# Swapping side chains in a minibinder for T/G mismatch-specific endonuclease

The target is T/G mismatch-specific endonuclease from Actinomycetes.

Target sequence: MWMNRTELQETQTPPAMVASSAQVSERMSRLPRKDTTPELALRRLLFASGLRYRVHERVTGMPRRTVDISFTRVRVAVFVDGCFWHGCPDHGMTPKANRDWWSRKLDGNRSRDAETSAHLSALGWVVLRFWSHEEPDAMAESVKACVLSRRLALGLKPVRRARGLT

Starting binder: MTEEEEYKKKKKKAKKKIKKADEILEELKKSKASSKELLKKINKLMDDFYDYVIENGVYQYNDKESKKLFMKLMAFRAELLKRIKKE

This is the structural model for those sequences.
């Protein structure tokens, strides 16, 4: 199971600080550049690499759960978790007065995420989970490596890029 | 549905949810209910909104606005706790 260091720390910063949502400068269509979310930035990089995927698909057997980005043929599921909402906000610390409320919700989220990941793994899926503060280029390289490795293992044809080097 | 259409649809839906939650918050601020009763109501509003955000991935489409609204909810909850402690 993959976990980054930010999940292990609680924050003390007042809620007035905006948790960072790094705007990544990858361009790919008419999607807005200024409010590009980390998931959209990742999706643009993956698409530019010639990968094709589905988004927000329901988890088989768990209809109230969805996968952010899925590669159905190779069974790779990708989640990009919001730092603020999943308990890793950069500088976005919860005031002590709300810490009890947050502790309960974050415990519930960890249980839900573990259950979903275990379910997908039992169905033969590889689960990749990232924080929204991670660099989109690094996330994309991890996903690409996983998808291409799975395609090779399944004997699928190499991925064609939409554009060459020219 | 194109990626652009998907993005706009989900962003619009999230804006409606945020606006509704904000309206409820303003009603609670004007209410004459006790601080303890208001605490129960803000806890429910926070629970409902948080669960919506997580279940629908709202942070992927409306992170700034949803965080801003939630910070207002947390601020009101913190104020109610201070009132209760002084009472």

All structures and binding outcomes here are computed predictions, with no experimental measurements behind them.

## Step 1: Asp51→Tyr

Against the incumbent, which is the starting design, the Asp51→Tyr variant is predicted to bind more weakly. Asp51, on the binder's second helix, forms a salt bridge with target Lys105. Tyrosine is uncharged and finds no lasting partner, so the lost charge pairing probably explains the decline. The swap is dropped.

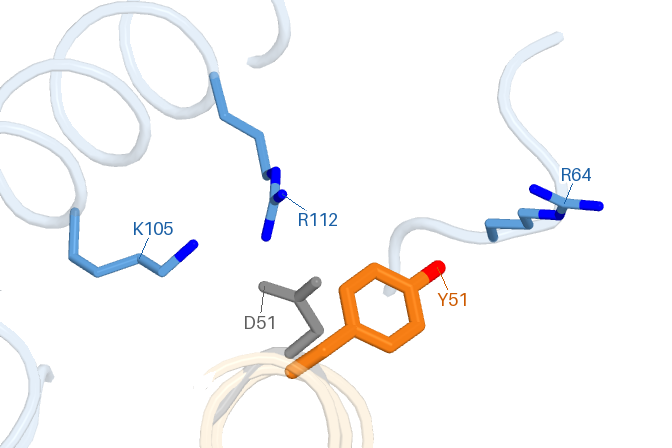
Asp51→Tyr, with the old side chain gray, the new one orange, and target Arg64, Lys105 and Arg112 blue. The close-ups each come from a single predicted structure, whose polar contacts are dashed; only those that persist from model to model count as bonds in the text.

## Step 2: Arg77→Lys

With Arg77→Lys, the binder is expected to bind less readily. On helix 3, arginine hydrogen-bonds to target Asn98 and forms a salt bridge with target Asp100. The shorter lysine still bonds to Asn98 but misses Asp100. Elsewhere, binder Met74 loses its backbone hydrogen bond to Asn98, and binder Phe49 leaves target Trp85. The contacts do not settle which loss, if any, is responsible. Arg77 stays.

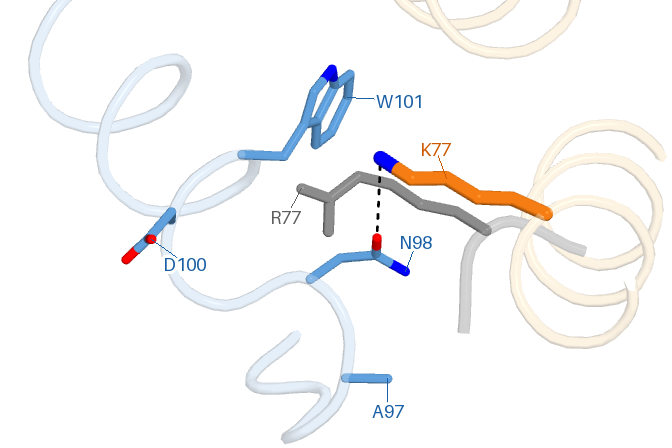
Arg77→Lys beside target Ala97, Asn98, Asp100 and Trp101.

## Step 3: Asn43→Tyr, Tyr50→His, Val53→Met, Met71→Ile

Once these swaps are introduced, predicted binding becomes far weaker. Binder Tyr50 lies against target Trp85, Trp101, Trp102, Lys105 and Asn109, and hydrogen-bonds to the Trp85 backbone. The smaller histidine loses that bond and the packing against Trp101 and Asn109.

The new Tyr43, Met53 and Ile71 meet target Trp101, Trp85 and Met93, respectively. Position 50 is a plausible culprit, but its effect cannot be separated from theirs. None is kept.

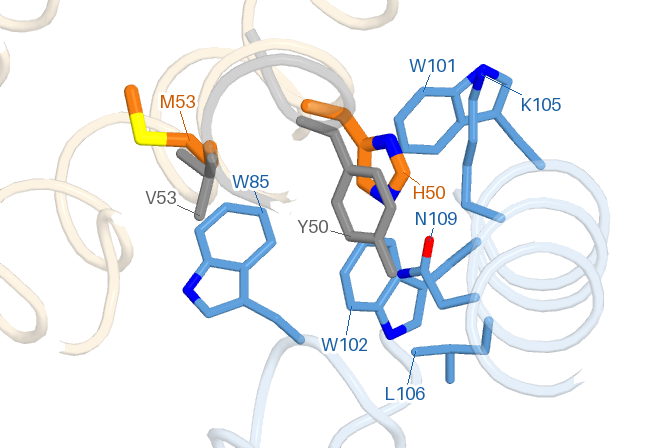
Tyr50→His and Val53→Met among target Trp85, Trp101, Trp102 and Asn109.

## Step 4: Glu3→Asp

The Glu3→Asp variant and the incumbent bind about the same in the model. Shortening this helix 1 side chain breaks its salt bridge with target Arg43 and leaves it grazing target Leu31. Binder Tyr7 gains a hydrogen bond to the backbone of target Asp35, so the bridge may be either minor or compensated. The incumbent stands.

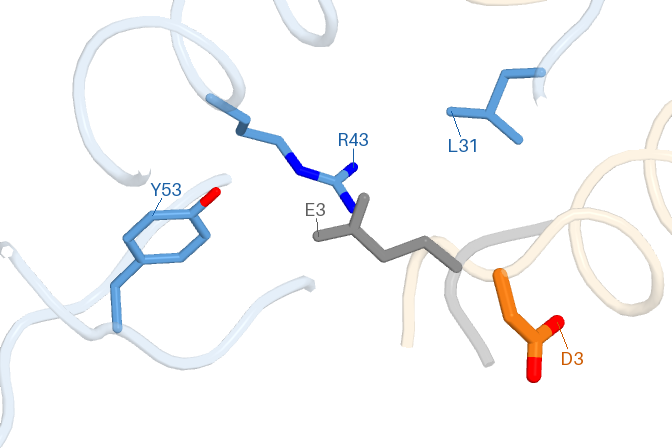
Glu3→Asp near target Leu31, Arg43 and Tyr53.

## Step 5: Lys10→Arg

Carrying Lys10→Arg, the binder is predicted to bind much as before. Arginine's broad, flat end group suits contact with a ring, and the residue rests against target His56, which lysine only brushed. However, binder Glu6 loses its hydrogen bond to that histidine, and binder Tyr7 leaves target Leu40. These changes may cancel, and the swap is set aside.

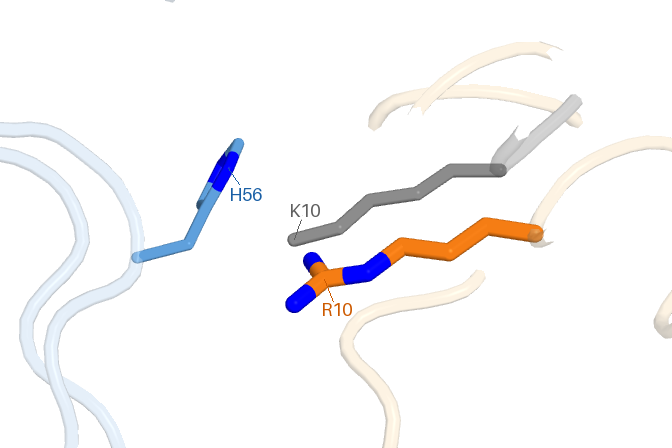
Lys10→Arg beside target His56.

## Step 6: Glu4→His, Asn43→Leu, Asp47→Glu, Tyr59→Gln

With these swaps in place, the design becomes a weaker binder in the model. In the binder's loop, Tyr59 lies against target Asp81, Gly82, Trp85 and His86, whereas glutamine only skims the surface. Binder Glu47 preserves aspartate's links to target Trp101 and Lys105 but loses the salt bridge to Arg104. His4 meets target Pro32, and Leu43 remains peripheral. No single swap can be blamed, and all are dropped.

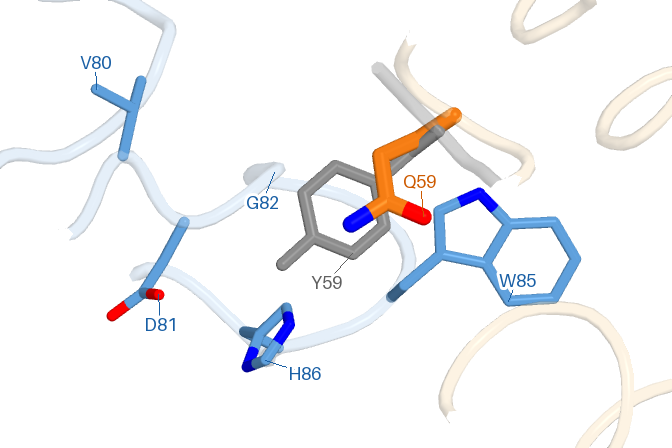
Tyr59→Gln with target Val80, Asp81, Gly82, Trp85 and His86.

## Step 7: Glu3→Tyr, Glu4→Gly, Tyr7→Thr, Lys10→Gly

Set beside the incumbent, this variant has about the same predicted binding. Tyr3 leans on target Arg43 without a salt bridge, Thr7 gives up tyrosine's packing against target Pro32 and Leu40, and neither glycine holds a contact. Binder Ser66 picks up target Trp85. Tolerance of so much change suggests that this end of helix 1 contributes little. The incumbent is retained.

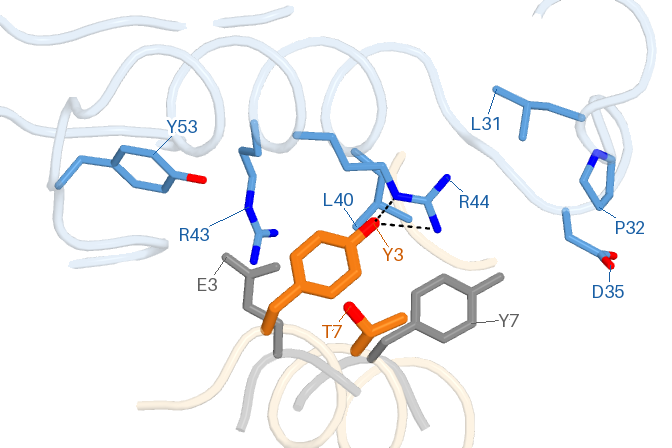
Glu3→Tyr and Tyr7→Thr near target Pro32, Leu40 and Arg43.

## Step 8: Tyr7→Asp, Ile54→Val, Glu55→Lys, Arg77→Ala

Given these swaps, the binder is expected to bind far less readily. It cannot be placed reliably on the target, so there are no new contacts to interpret. In the incumbent, Tyr7 meets target Pro32 and Leu40, Ile54 meets target Trp85, His86 and Asn109, and Arg77 holds target Asn98 and Asp100. Trimming these side chains while putting a positive Lys55 near target Arg112 may do cumulative damage. The set is discarded.

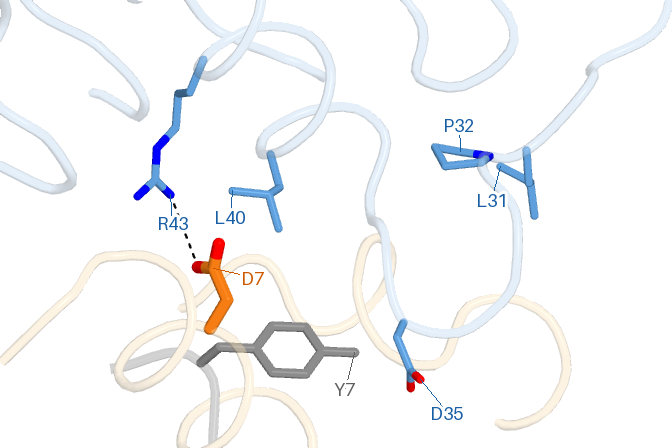
Tyr7→Asp with target Leu31, Pro32, Asp35 and Leu40.

## Step 9: Tyr59→Asn

Once Tyr59→Asn is introduced, predicted binding is neither appreciably tighter nor weaker. Asparagine makes only glancing contact where the ring lay against target Gly82 and Trp85. Meanwhile, binder Gln60 gains a hydrogen bond to target His56, and binder Ser66 settles against Trp85, perhaps compensating. The ring appears dispensable, which cautions against blaming step 6 on its loss alone. Tyr59 stays.

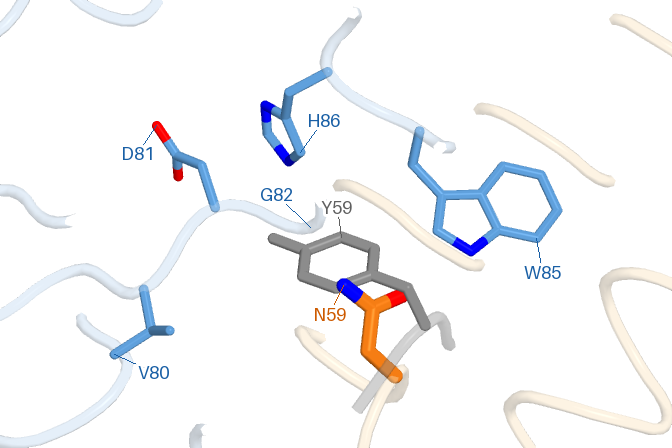
Tyr59→Asn with target Asp81, Gly82, Trp85 and His86.

## Step 10: Arg77→Gln

Compared with the incumbent, Arg77→Gln is computed to bind about equally well. Neutral glutamine keeps the hydrogen bond to target Asn98 and forfeits the salt bridge to target Asp100. Losing that bridge is therefore unlikely to explain step 2 by itself. The disturbances at binder Met74 and Phe49, absent here, may have mattered more. Arginine is retained.

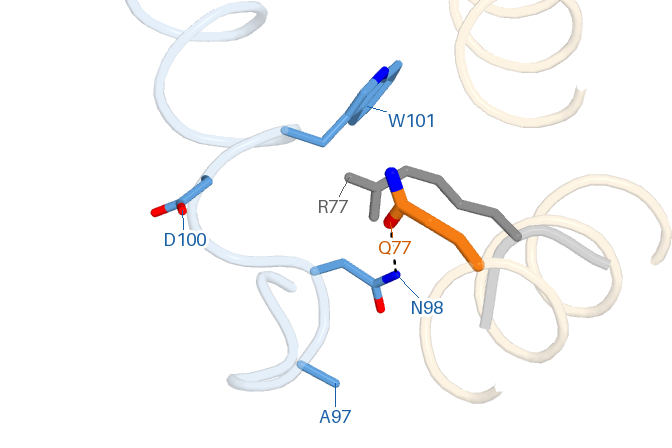
Arg77→Gln beside target Asn98, Asp100 and Trp101.

## Step 11: Glu4→Val

With Glu4→Val, the binder is predicted to bind about as readily as before. Valine nestles against target Arg30 and Leu31, which glutamate scarcely reached. A little extra nonpolar contact at this edge apparently adds little, and the swap is not kept.

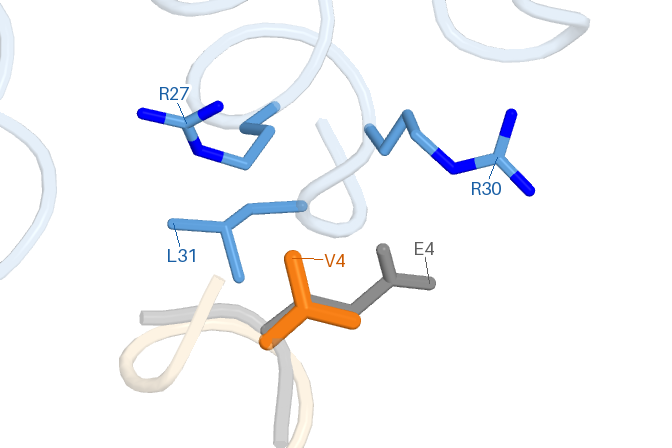
Glu4→Val near target Arg27, Arg30 and Leu31.

## Step 12: Glu3→Asp, Lys9→Leu, Lys10→Arg, Gly57→Lys

Once these swaps are made, the design becomes a tighter binder in the model. In the loop, Gly57 had no stable contact, but Lys57 forms a salt bridge with target Asp68, and binder Gln60 gains a hydrogen bond to the same aspartate. Asp3 keeps the bridge to target Arg43 and meets target Leu40, Arg10 hydrogen-bonds to target His56, and Leu9 stays off the interface.

The swaps at positions 3 and 10 were each neutral alone, making Lys57 an appealing explanation, although it is never tested separately. All four swaps pass into the new incumbent.

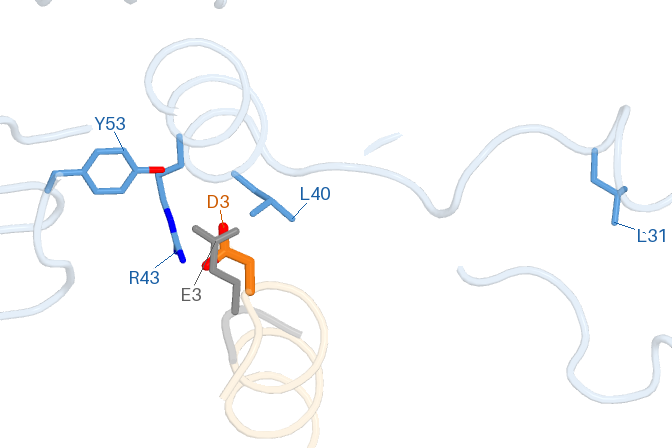
Glu3→Asp with target Leu31, Leu40, Arg43 and Tyr53.

## Step 13: Gln60→His

Against the new incumbent, Gln60→His is predicted to bind more tightly. Histidine preserves glutamine's hydrogen bonds to target Asp68 and the Val80 backbone, the bond from its own backbone to target Thr37, and the contact with target Glu39. It also presses against Asp68 and Val80. The ring probably fills this polar site better while still satisfying the same partners. His60 is carried forward.

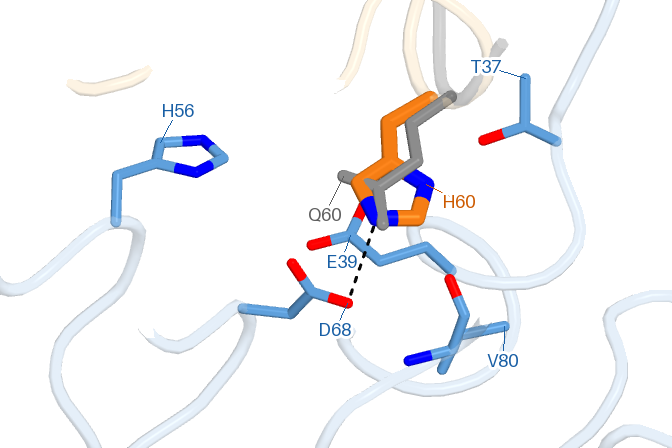
Gln60→His among target Thr37, Glu39, Asp68 and Val80.

## Step 14: Ser66→Ala

Bearing Ser66→Ala, the binder is expected to bind much as before. On helix 3, alanine rests against target Trp85, where serine made only slight contact. A methyl group suits an aromatic neighbour, but the gain seems too small to matter. Ser66 stays.

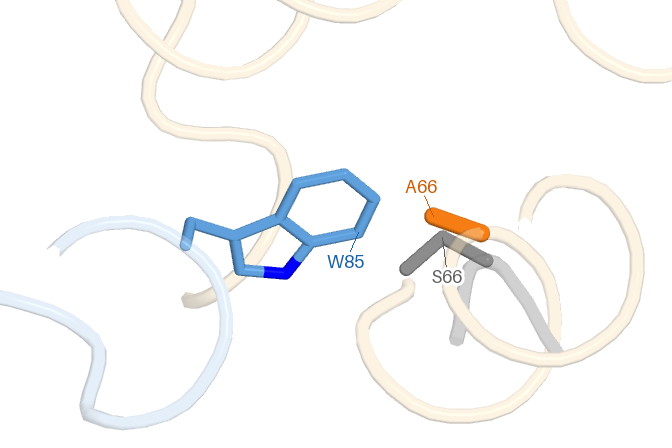
Ser66→Ala beside target Trp85.

## Step 15: Tyr50→Phe

After Tyr50→Phe, the design becomes a weaker predicted binder. Phenylalanine keeps the ring's contacts with target Trp85, Trp101, Trp102 and Lys105, and even adds Asn109. Without a hydroxyl, however, it cannot hydrogen-bond to the Trp85 backbone. Since that group is the only chemical difference, the bond likely provides something that extra packing cannot replace. Tyr50 is retained.

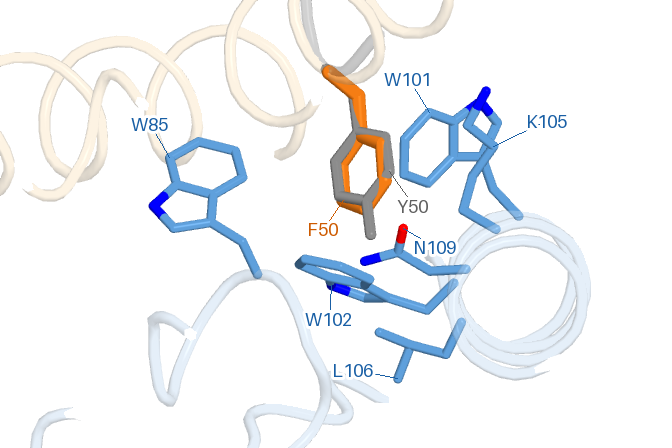
Tyr50→Phe among target Trp85, Trp101, Trp102, Lys105 and Asn109.

## Step 16: Glu4→Asp, Glu6→Lys, Met46→Ile, Tyr50→Gln

Relative to the incumbent, this variant is computed to bind far more weakly. Gln50 still touches target Trp85 and Trp102 but loses Trp101, Lys105 and the backbone hydrogen bond. Binder Asp47 also lets go of target Trp101 and Arg104. Ile46 maintains contact with Trp101, Asp4 meets target Leu31, and Lys6 has no lasting partner. Losing both ring and hydroxyl at position 50 plausibly hurts, though the other swaps may contribute. All are dropped.

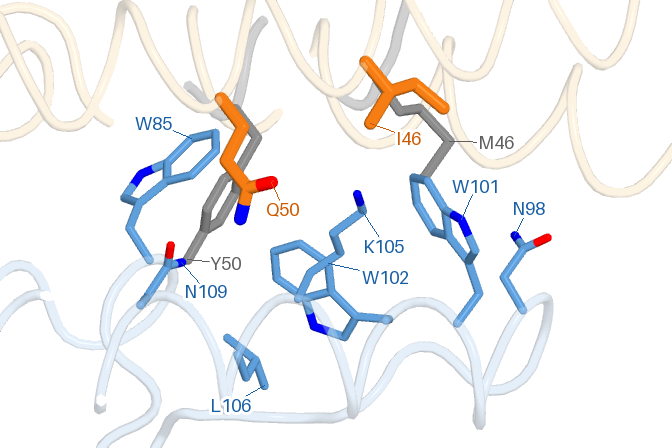
Tyr50→Gln and Met46→Ile with target Trp85, Trp101, Trp102 and Lys105.

## Step 17: Glu4→Leu

With Glu4→Leu, modelled binding remains about as before. Leucine only grazes target Arg30 and Pro32, and binder Lys57 loses a hydrogen bond to the backbone of target Thr66. As with valine, a nonpolar residue here brings no evident benefit. Glu4 stays.

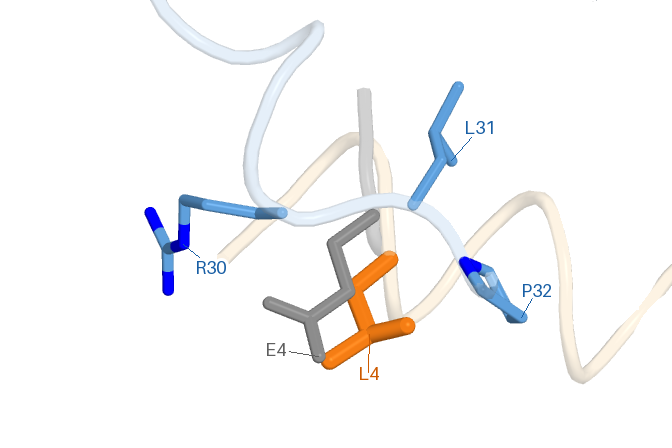
Glu4→Leu near target Arg30, Leu31 and Pro32.

## Step 18: Glu55→Asp

Once Glu55→Asp is introduced, predicted binding is neither noticeably tighter nor weaker. At the end of helix 2, the shorter acid trades a salt bridge with target Arg64 for one with target Arg112, apparently an even exchange. The incumbent stands.

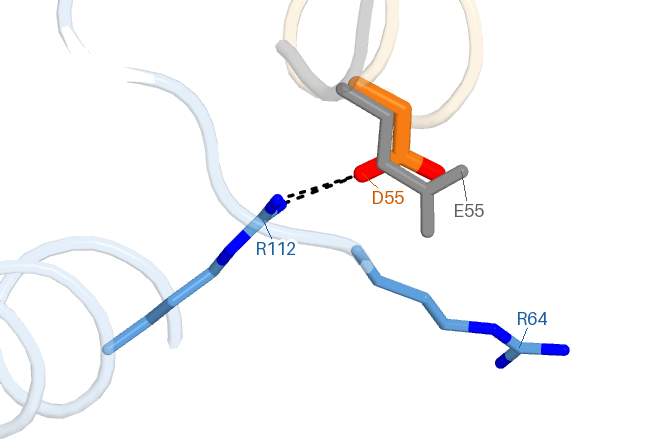
Glu55→Asp with target Arg64 and Arg112.

## The resulting design

The best design comes from step 13 and carries Glu3→Asp, Lys9→Leu, Lys10→Arg, Gly57→Lys and Gln60→His. It is predicted to bind more tightly than the start, with a confidently modelled interface.

Final binder: MTDEEEYKLRKKKAKKKIKKADEILEELKKSKASSKELLKKINKLMDDFYDYVIENKVYHYNDKESKKLFMKLMAFRAELLKRIKKE

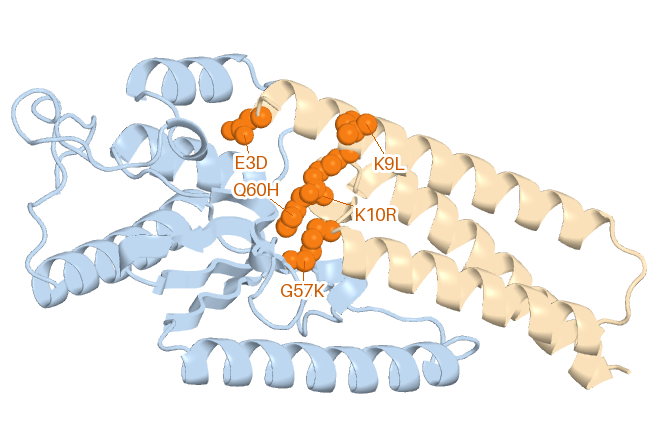
The final complex, with the target pale blue, the binder pale orange, and side chains that differ from the start as orange spheres.

## What this target wants from a binder

The predictions favor tyrosine at binder position 50, with its ring among target Trp85, Trp101 and Trp102 and its hydroxyl bonded to the Trp85 backbone. Binder Met46, Phe49, Val53, Phe70 and Met74 add nonpolar cover around these tryptophans, though none is tested alone. Nearby, aspartates at binder positions 47 and 51 complement target Arg104 and Lys105, with the clearer evidence for Asp51.

Around target Asp68, the predictions favor histidine at binder position 60, which both packs and hydrogen-bonds, and probably a positive residue at 57. At binder position 77, either arginine or glutamine serves as a partner for target Asn98.

The early part of binder helix 1 and positions 55, 59 and 66 tolerate some change without predicted gain. The swaps to avoid are those that replace Tyr50, even with phenylalanine, exchange Asp51 for a bulky neutral residue, or put lysine at 77.